The surface this nanobody covers on an archaeal DUF5611 domain-containing protein is one face of a helix, the loop leading into it and the neighbouring strands. All structures and binding outcomes here are computer predictions, not measurements.

Target: MQQYDIKRGLQENLEKEKLKATAQNVFGKADEKDGKLVISFGALKELKVWSEGKKLCVDTTMDTSVGNDIAAQTIKAYNTFLERVTGLTSKERGKKAQKAAKEGKL

Starting nanobody: QVQLAESGGGLVQPGGSLRLSCSASGGGLPIDVMGWYRQAPGKQRELVASIWGFLSVNTNYADSVKGRFTISRDNVEKRVYLEMNNLKPEDTAVYYCNAIYDSNQYWGQGTQVTVSS

Folding the sequences together gives this model.
Amino acid sequence: MQQYDIKRGLQENLEKEKLKATAQNVFGKADEKDGKLVISFGALKELKVWSEGKKLCVDTTMDTSVGNDIAAQTIKAYNTFLERVTGLTSKERGKKAQKAAKEGKL
Amino acid sequence: QVQLAESGGGLVQPGGSLRLSCSASGGGLPIDVMGWYRQAPGKQRELVASIWGFLSVNTNYADSVKGRFTISRDNVEKRVYLEMNNLKPEDTAVYYCNAIYDSNQYWGQGTQVTVSS
Repeated sequence: MQQYDIKRGLQENLEKEKLKATAQNVFGKADEKDGKLVISFGALKELKVWSEGKKLCVDTTMDTSVGNDIAAQTIKAYNTFLERVTGLTSKERGKKAQKAAKEGKL
Repeated sequence: QVQLAESGGGLVQPGGSLRLSCSASGGGLPIDVMGWYRQAPGKQRELVASIWGFLSVNTNYADSVKGRFTISRDNVEKRVYLEMNNLKPEDTAVYYCNAIYDSNQYWGQGTQVTVSS
């Protein structure tokens, strides 16, 4: 499971119907199960998406045997979805991880 | 924008071992997927092994190399390695490093691996 912070002013993107609409727009289809969105797309066998408090939560099951074209499409779609919901790009999220790794924190 | 450089290819006898290395320069982090493909003469390029750092670290291997080959990566140095053990003549091919960064694919120039008596 991973959690993502939402940029100030964008908390409404976590509302259930808005989150579902965003997922449908990016991935083409999003089902609902047990209060979570469930998506299958490219290398994502299963992507579960929900909110807890003010954070976006995801749980993923990957098929890493796919070819690189499918992998690239999947990564693009996932990052597009995260950017639309959170307001943060993959590079902005990556800067925090890089800083933590350089400082030995992760 | 990302350049990949392979090393470690060569000639080896059946049953031998080689270690391939690939370094990425340019771009930044994260590099979401790094891996190795190979192409034998007259054949299509095929996946040998990949290592994903996209959401969590995951590895994948072609069935023909499982148990013999091991992929690993160093995200800080942007390198990927392929340890090839118990090499067979059918492993003879040009081996290409591949990476996915910023939703684009990048390829190295290839390194020749030849397994022959």

Numbering is sequential along each chain, not by an antibody scheme. Initially, the binder's CDR2 lies around target Met62, Thr64 and Tyr78, while CDR3 follows the helix from Asn68 to Lys76.

What does N98Y, in CDR3, do to the starting design? Predicted affinity is far higher, making this the current lead. Binder Asn98 only grazes target Asn68, whereas tyrosine rests against it, as binder Trp107 now does too. The larger ring probably fills a gap there.

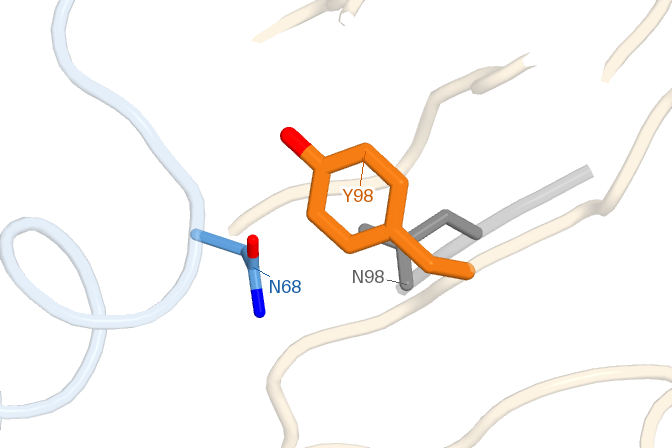
N98Y beside target Asn68, with the old side chain gray, the new one orange and target residues blue. Only one of the repeated predictions is pictured each time, with dashes for its possible hydrogen bonds; the text follows the consensus of the predictions, so the two can differ.

How does the current lead respond to S103N/Q105K in CDR3? Predicted affinity is much lower. Beforehand, binder Ser103 touches target Lys76, and Gln105 hydrogen-bonds to target Asn68 and Asp69. The new design cannot be placed reliably, so contacts cannot show which swap is responsible.

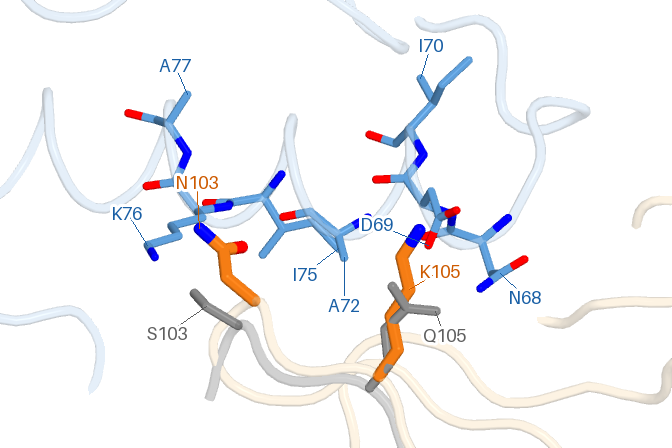
S103N/Q105K overlaid on the earlier pose, near target Asn68, Asp69, Ala72 and Lys76.

What follows from G53D/F54W in CDR2? Predicted affinity is higher, and both swaps are kept. Trp54 retains phenylalanine's contacts with target Met62, Ile75 and Tyr78 and adds Leu44 and Thr74, although hydrogen bonds to target Thr64 are lost elsewhere. Broader nonpolar contact may explain the gain, but Asp53, which like glycine makes no lasting contact, could contribute indirectly.

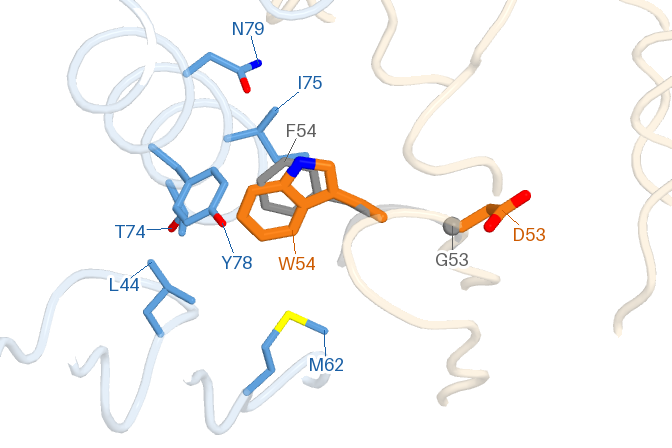
G53D/F54W with target Leu44, Met62, Thr74, Ile75 and Tyr78.

How does a design with L55S/Q105R fare? Its predicted affinity is far lower, with no dependable binding geometry. In the current lead, CDR2's Leu55 nestles against target Thr60, Met62 and Tyr78. Small, polar serine may leave that patch uncovered, though replacing the binder's hydrogen-bonding Gln105 could also matter.

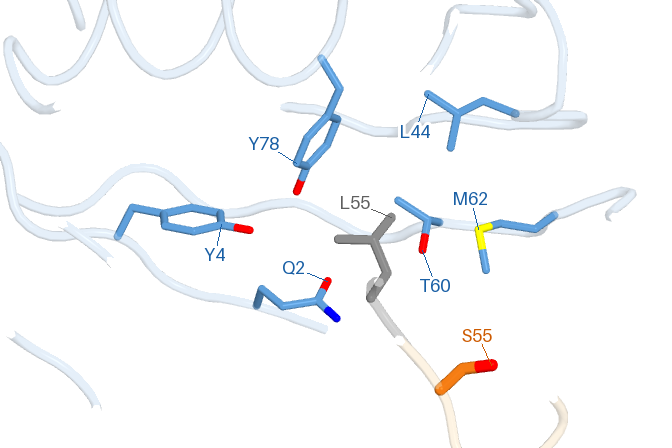
L55S overlaid on the earlier pose, near target Thr60, Met62 and Tyr78.

What about G28D, in CDR1? Predicted affinity is essentially unchanged, so the current lead stays. Glycine has no steady partner, and aspartate merely brushes target Lys91. Binder Trp52 and Asn60 gain hydrogen bonds to target Thr64, without evident benefit.

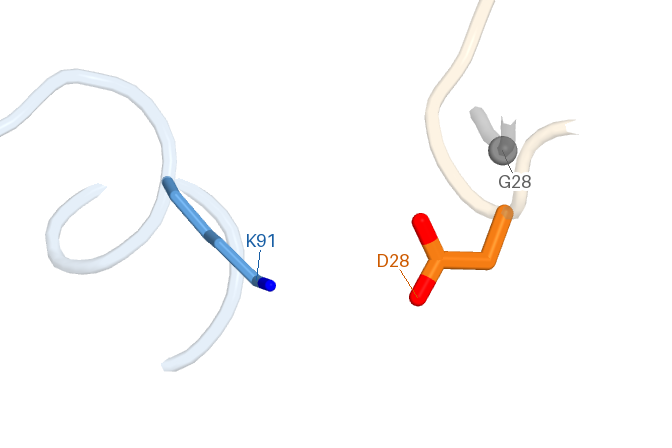
G28D beside target Lys91.

Where does S50H/N58D, in CDR2, take predicted affinity? It is higher, and this design becomes the current lead. Binder Ser50 scarcely reaches target Thr64, but histidine hydrogen-bonds to its backbone, while Asp58 adds a hydrogen bond to the contact asparagine makes there. Binder Trp52 and Asn60 also bond to Thr64. This network plausibly outweighs contacts lost elsewhere, though neither swap can be credited alone.

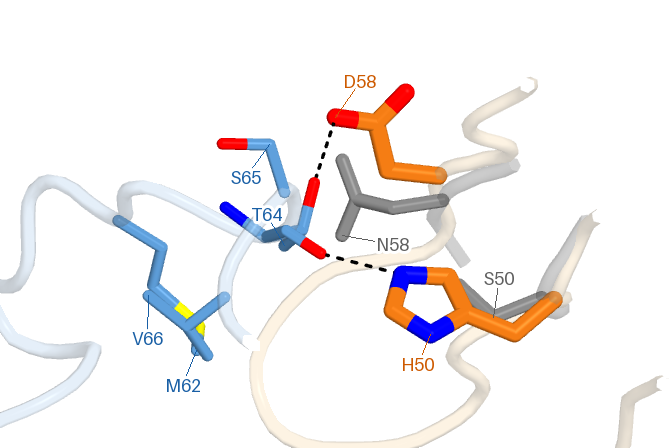
S50H/N58D with target Met62, Thr64, Ser65 and Val66.

What happens with W52T/Y98K? Predicted affinity falls sharply, and no reliable pose emerges. In the current lead, Trp52 spans target Ala43, Met62, Thr64, Ala71 and Ile75, while binder Tyr98 holds target Asn68. Removing both rings probably strips support from CDR2 and CDR3 together.

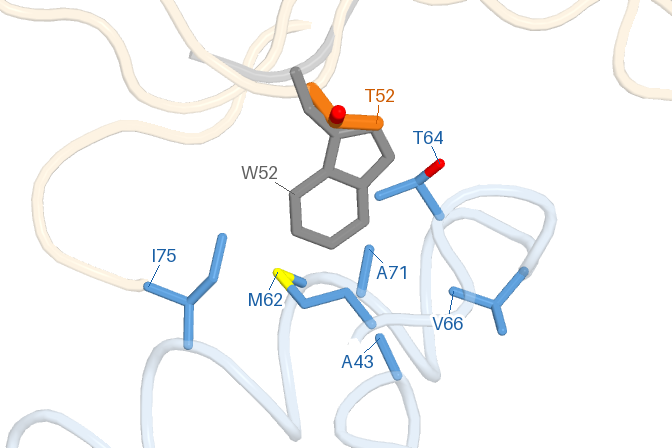
W52T overlaid on the earlier pose, among target Ala43, Met62, Thr64, Ala71 and Ile75.

How does L55F/D58L, in CDR2, compare? Predicted affinity is much lower. Phe55 keeps leucine's contacts with target Thr60 and Tyr78 and adds Gln2. Leu58 touches target Met62 and Thr64 but cannot make aspartate's hydrogen bond, and binder Trp52 and Asn60 lose theirs to Thr64 too. Either the weakened network or an awkwardly fitting ring could be responsible.

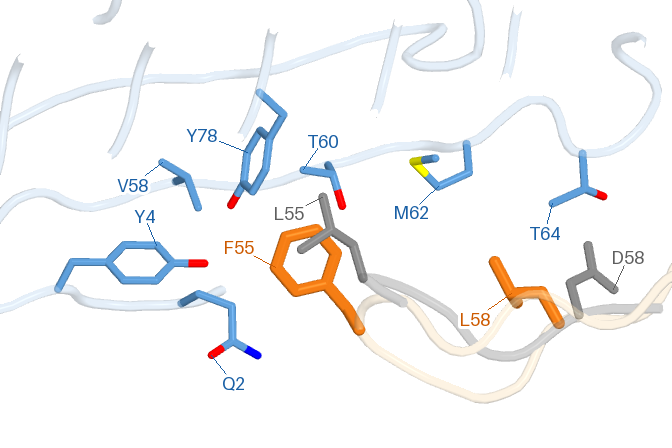
L55F/D58L with target Gln2, Thr60, Met62, Thr64 and Tyr78.

What does W52Y do by itself? It leaves predicted affinity far lower. Tyrosine still meets target Met62 and Thr64 but loses Ala43, Ala71, Ile75 and the bond to the Thr64 backbone. Binder Asp58 and Asn60 also stop bonding to Thr64. Tryptophan's larger ring system seems necessary to bridge the target's loop and helix.

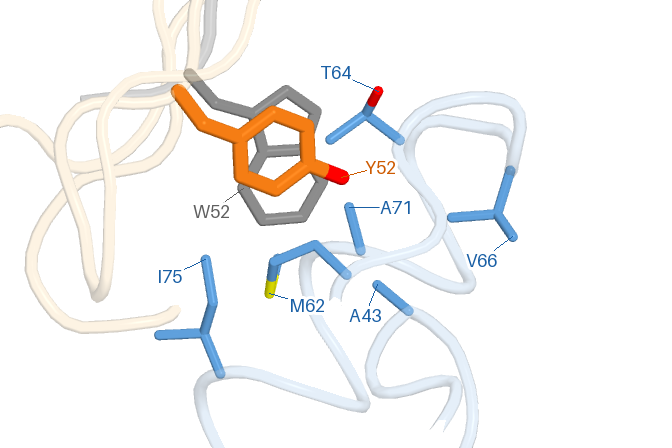
W52Y among target Ala43, Met62, Thr64, Ala71 and Ile75.

What is the effect of W54I/S103N? The design has much lower predicted affinity. Ile54 keeps target Ile75 and Tyr78 but gives up Met62 and Thr74, and hydrogen bonds to target Thr64 disappear elsewhere. Asn103 preserves serine's contacts with target Lys76 and Asn79, so the missing tryptophan is the likelier cause, though it is not isolated.

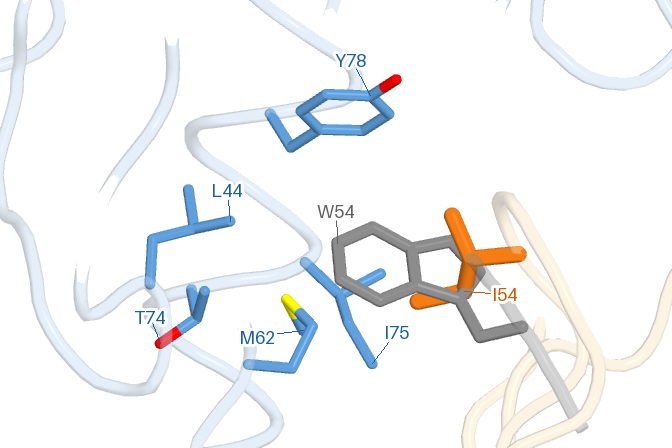
W54I with target Met62, Thr74, Ile75 and Tyr78.

How does Y98R turn out? Predicted affinity is lower. Like tyrosine, arginine lies against target Asn68 and bonds to its backbone, and it even adds a side-chain hydrogen bond. However, binder Asn60 and Gln105 lose packing against target Thr64 and Asn68, respectively. A rigid ring may suit this spot better than a flexible, charged chain.

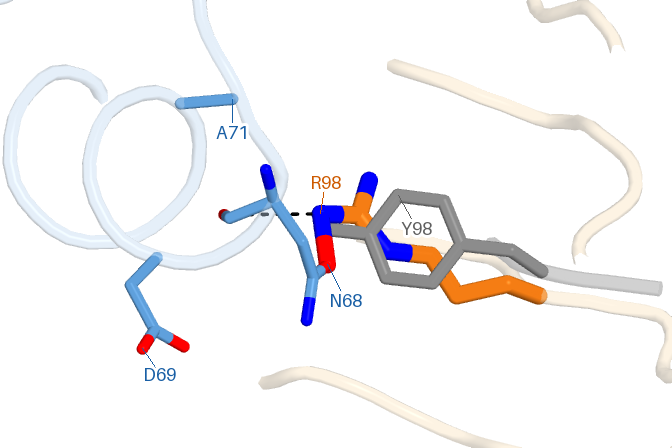
Y98R near target Asn68, Asp69 and Ala71.

And H50L/Y98Q? This design also has lower predicted affinity than the current lead. Leu50 cannot reproduce histidine's bond to target Thr64 and only skims Val66. Gln98 hardly reaches target Asn68, which tyrosine holds closely. Each swap appears to loosen a separate anchor.

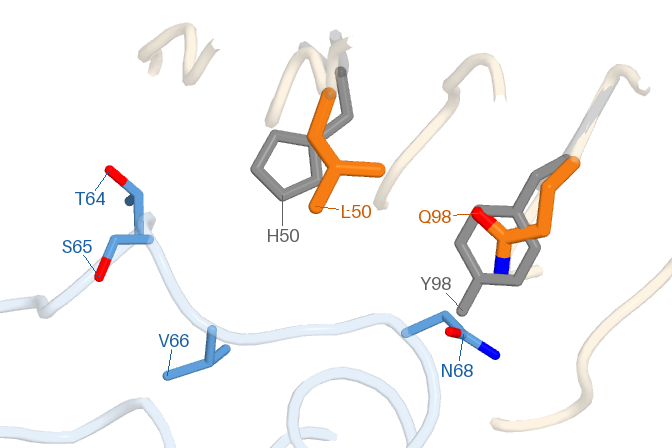
H50L/Y98Q with target Thr64, Ser65, Val66 and Asn68.

What comes of I100R/S103T in CDR3? Predicted affinity drops steeply, and the binder's placement becomes uncertain. Before the swaps, Ile100 covers target Ala71, Ala72 and Ile75, and Ser103 bonds to target Asn79. That nonpolar helix face probably accommodates arginine poorly, although threonine's share is unknown.

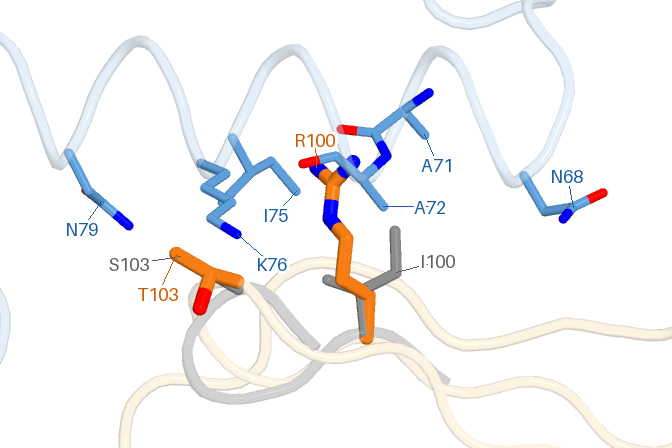
I100R/S103T overlaid on the earlier pose, along target Ala71, Ala72, Ile75, Lys76 and Asn79.

How does the single swap L55D perform? Predicted affinity is far lower. Aspartate touches target Gln2 and hydrogen-bonds to Tyr78, but leucine's packing against target Thr60 and Tyr78 is gone, and bonding around Thr64 thins. A new hydrogen bond apparently cannot repay the cost of putting charge on this largely nonpolar patch.

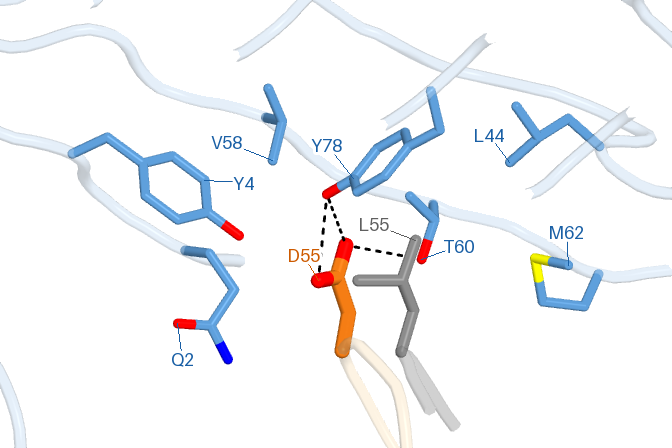
L55D with target Gln2, Thr60, Met62 and Tyr78.

What does L55V/Q105H bring? It brings much lower predicted affinity. Valine keeps leucine's target partners, Thr60 and Tyr78, and adds Met62, so its own contacts do not explain the drop. His105 still bonds to target Asn68 but only touches Asp69. Losing glutamine's bond there, along with CDR2 and framework bonds to target Thr64, may contribute.

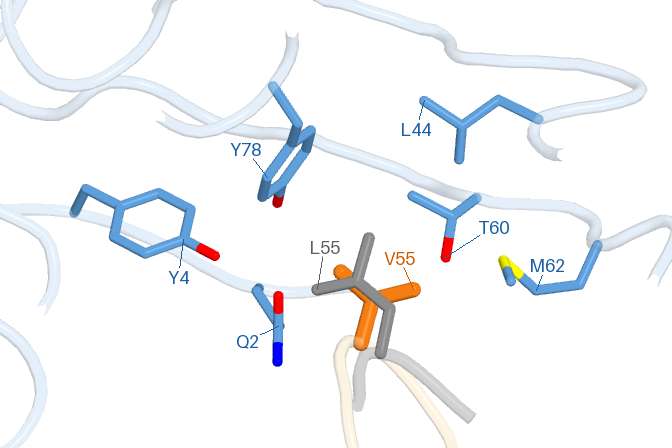
L55V near target Leu44, Thr60, Met62 and Tyr78.

Where does L55P/S103T land? Predicted affinity is far below the current lead's. Residue 55 keeps target Thr60 and gains Met62 and a backbone bond to Gln2, but loses Tyr78. Thr103 stays against target Lys76 without serine's bond to Asn79. Either loss could matter, and proline may also distort CDR2.

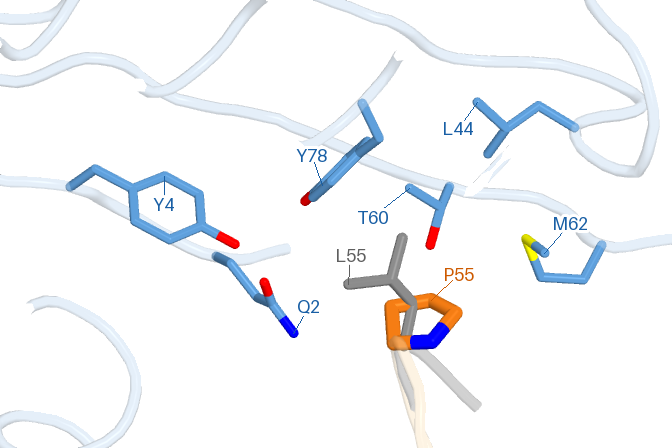
L55P beside target Gln2, Thr60, Met62 and Tyr78.

What results from H50W/Y98R? Predicted affinity is much lower. Trp50 retains the bond to the target's Thr64 backbone and adds contact with Ser65. Arg98 trades tyrosine's bond to the target's Asn68 backbone for a salt bridge with Asp69, while binder Trp52 loses target Ile75. Since Y98R alone costs less, the bulk at position 50 probably adds to the penalty.

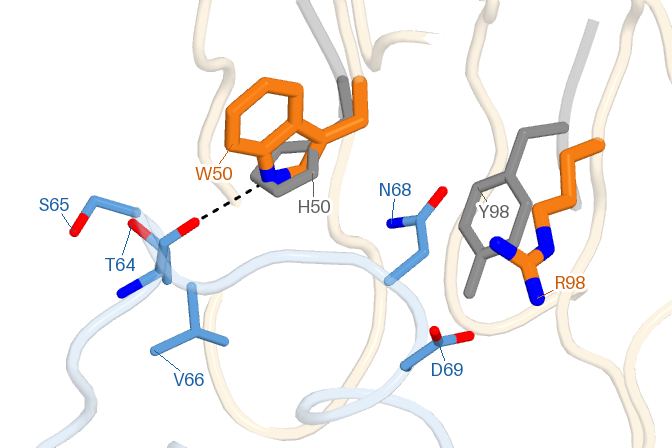
H50W/Y98R with target Thr64, Ser65, Asn68 and Asp69.

The best design overall carries S50H/G53D/F54W/N58D/N98Y, with a confidently modelled interface and far higher predicted affinity than the start.

Its sequence: QVQLAESGGGLVQPGGSLRLSCSASGGGLPIDVMGWYRQAPGKQRELVAHIWDWLSVDTNYADSVKGRFTISRDNVEKRVYLEMNNLKPEDTAVYYCYAIYDSNQYWGQGTQVTVSS

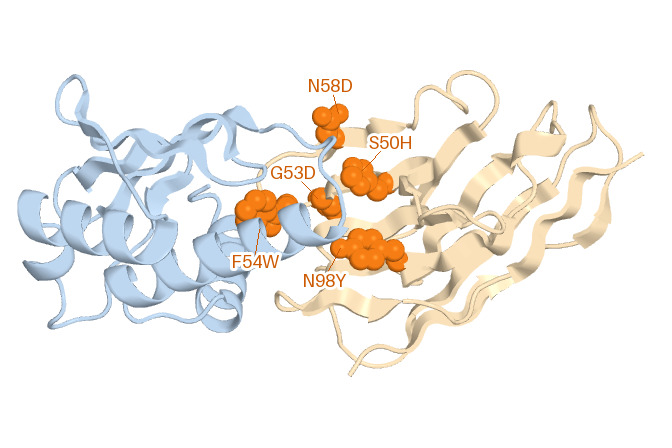
The whole final complex, with the target pale blue, the binder pale orange and side chains that differ from the start as orange spheres.

For this target, the predictions favor a nonpolar core flanked by polar anchors. The binder's core is tryptophan at 52 and 54 over target Met62 and Ile75, leucine at 55 against target Thr60 and Tyr78, and isoleucine at 100 on the helix. Binder His50, Asp58 and Asn60 supply hydrogen bonds around target Thr64. At target Asn68, binder Tyr98 gives the clearest single gain, alongside Tyr37, Gln105 and Trp107.

The predictions argue against shrinking either tryptophan, putting charge at binder positions 55, 98 or probably 100, and disturbing the bonds around target Thr64. Every design replacing binder Leu55, Ser103 or Gln105 has far lower predicted affinity, though only Leu55 is changed alone. An extra hydrogen bond or salt bridge is not favored when it comes at the expense of close packing.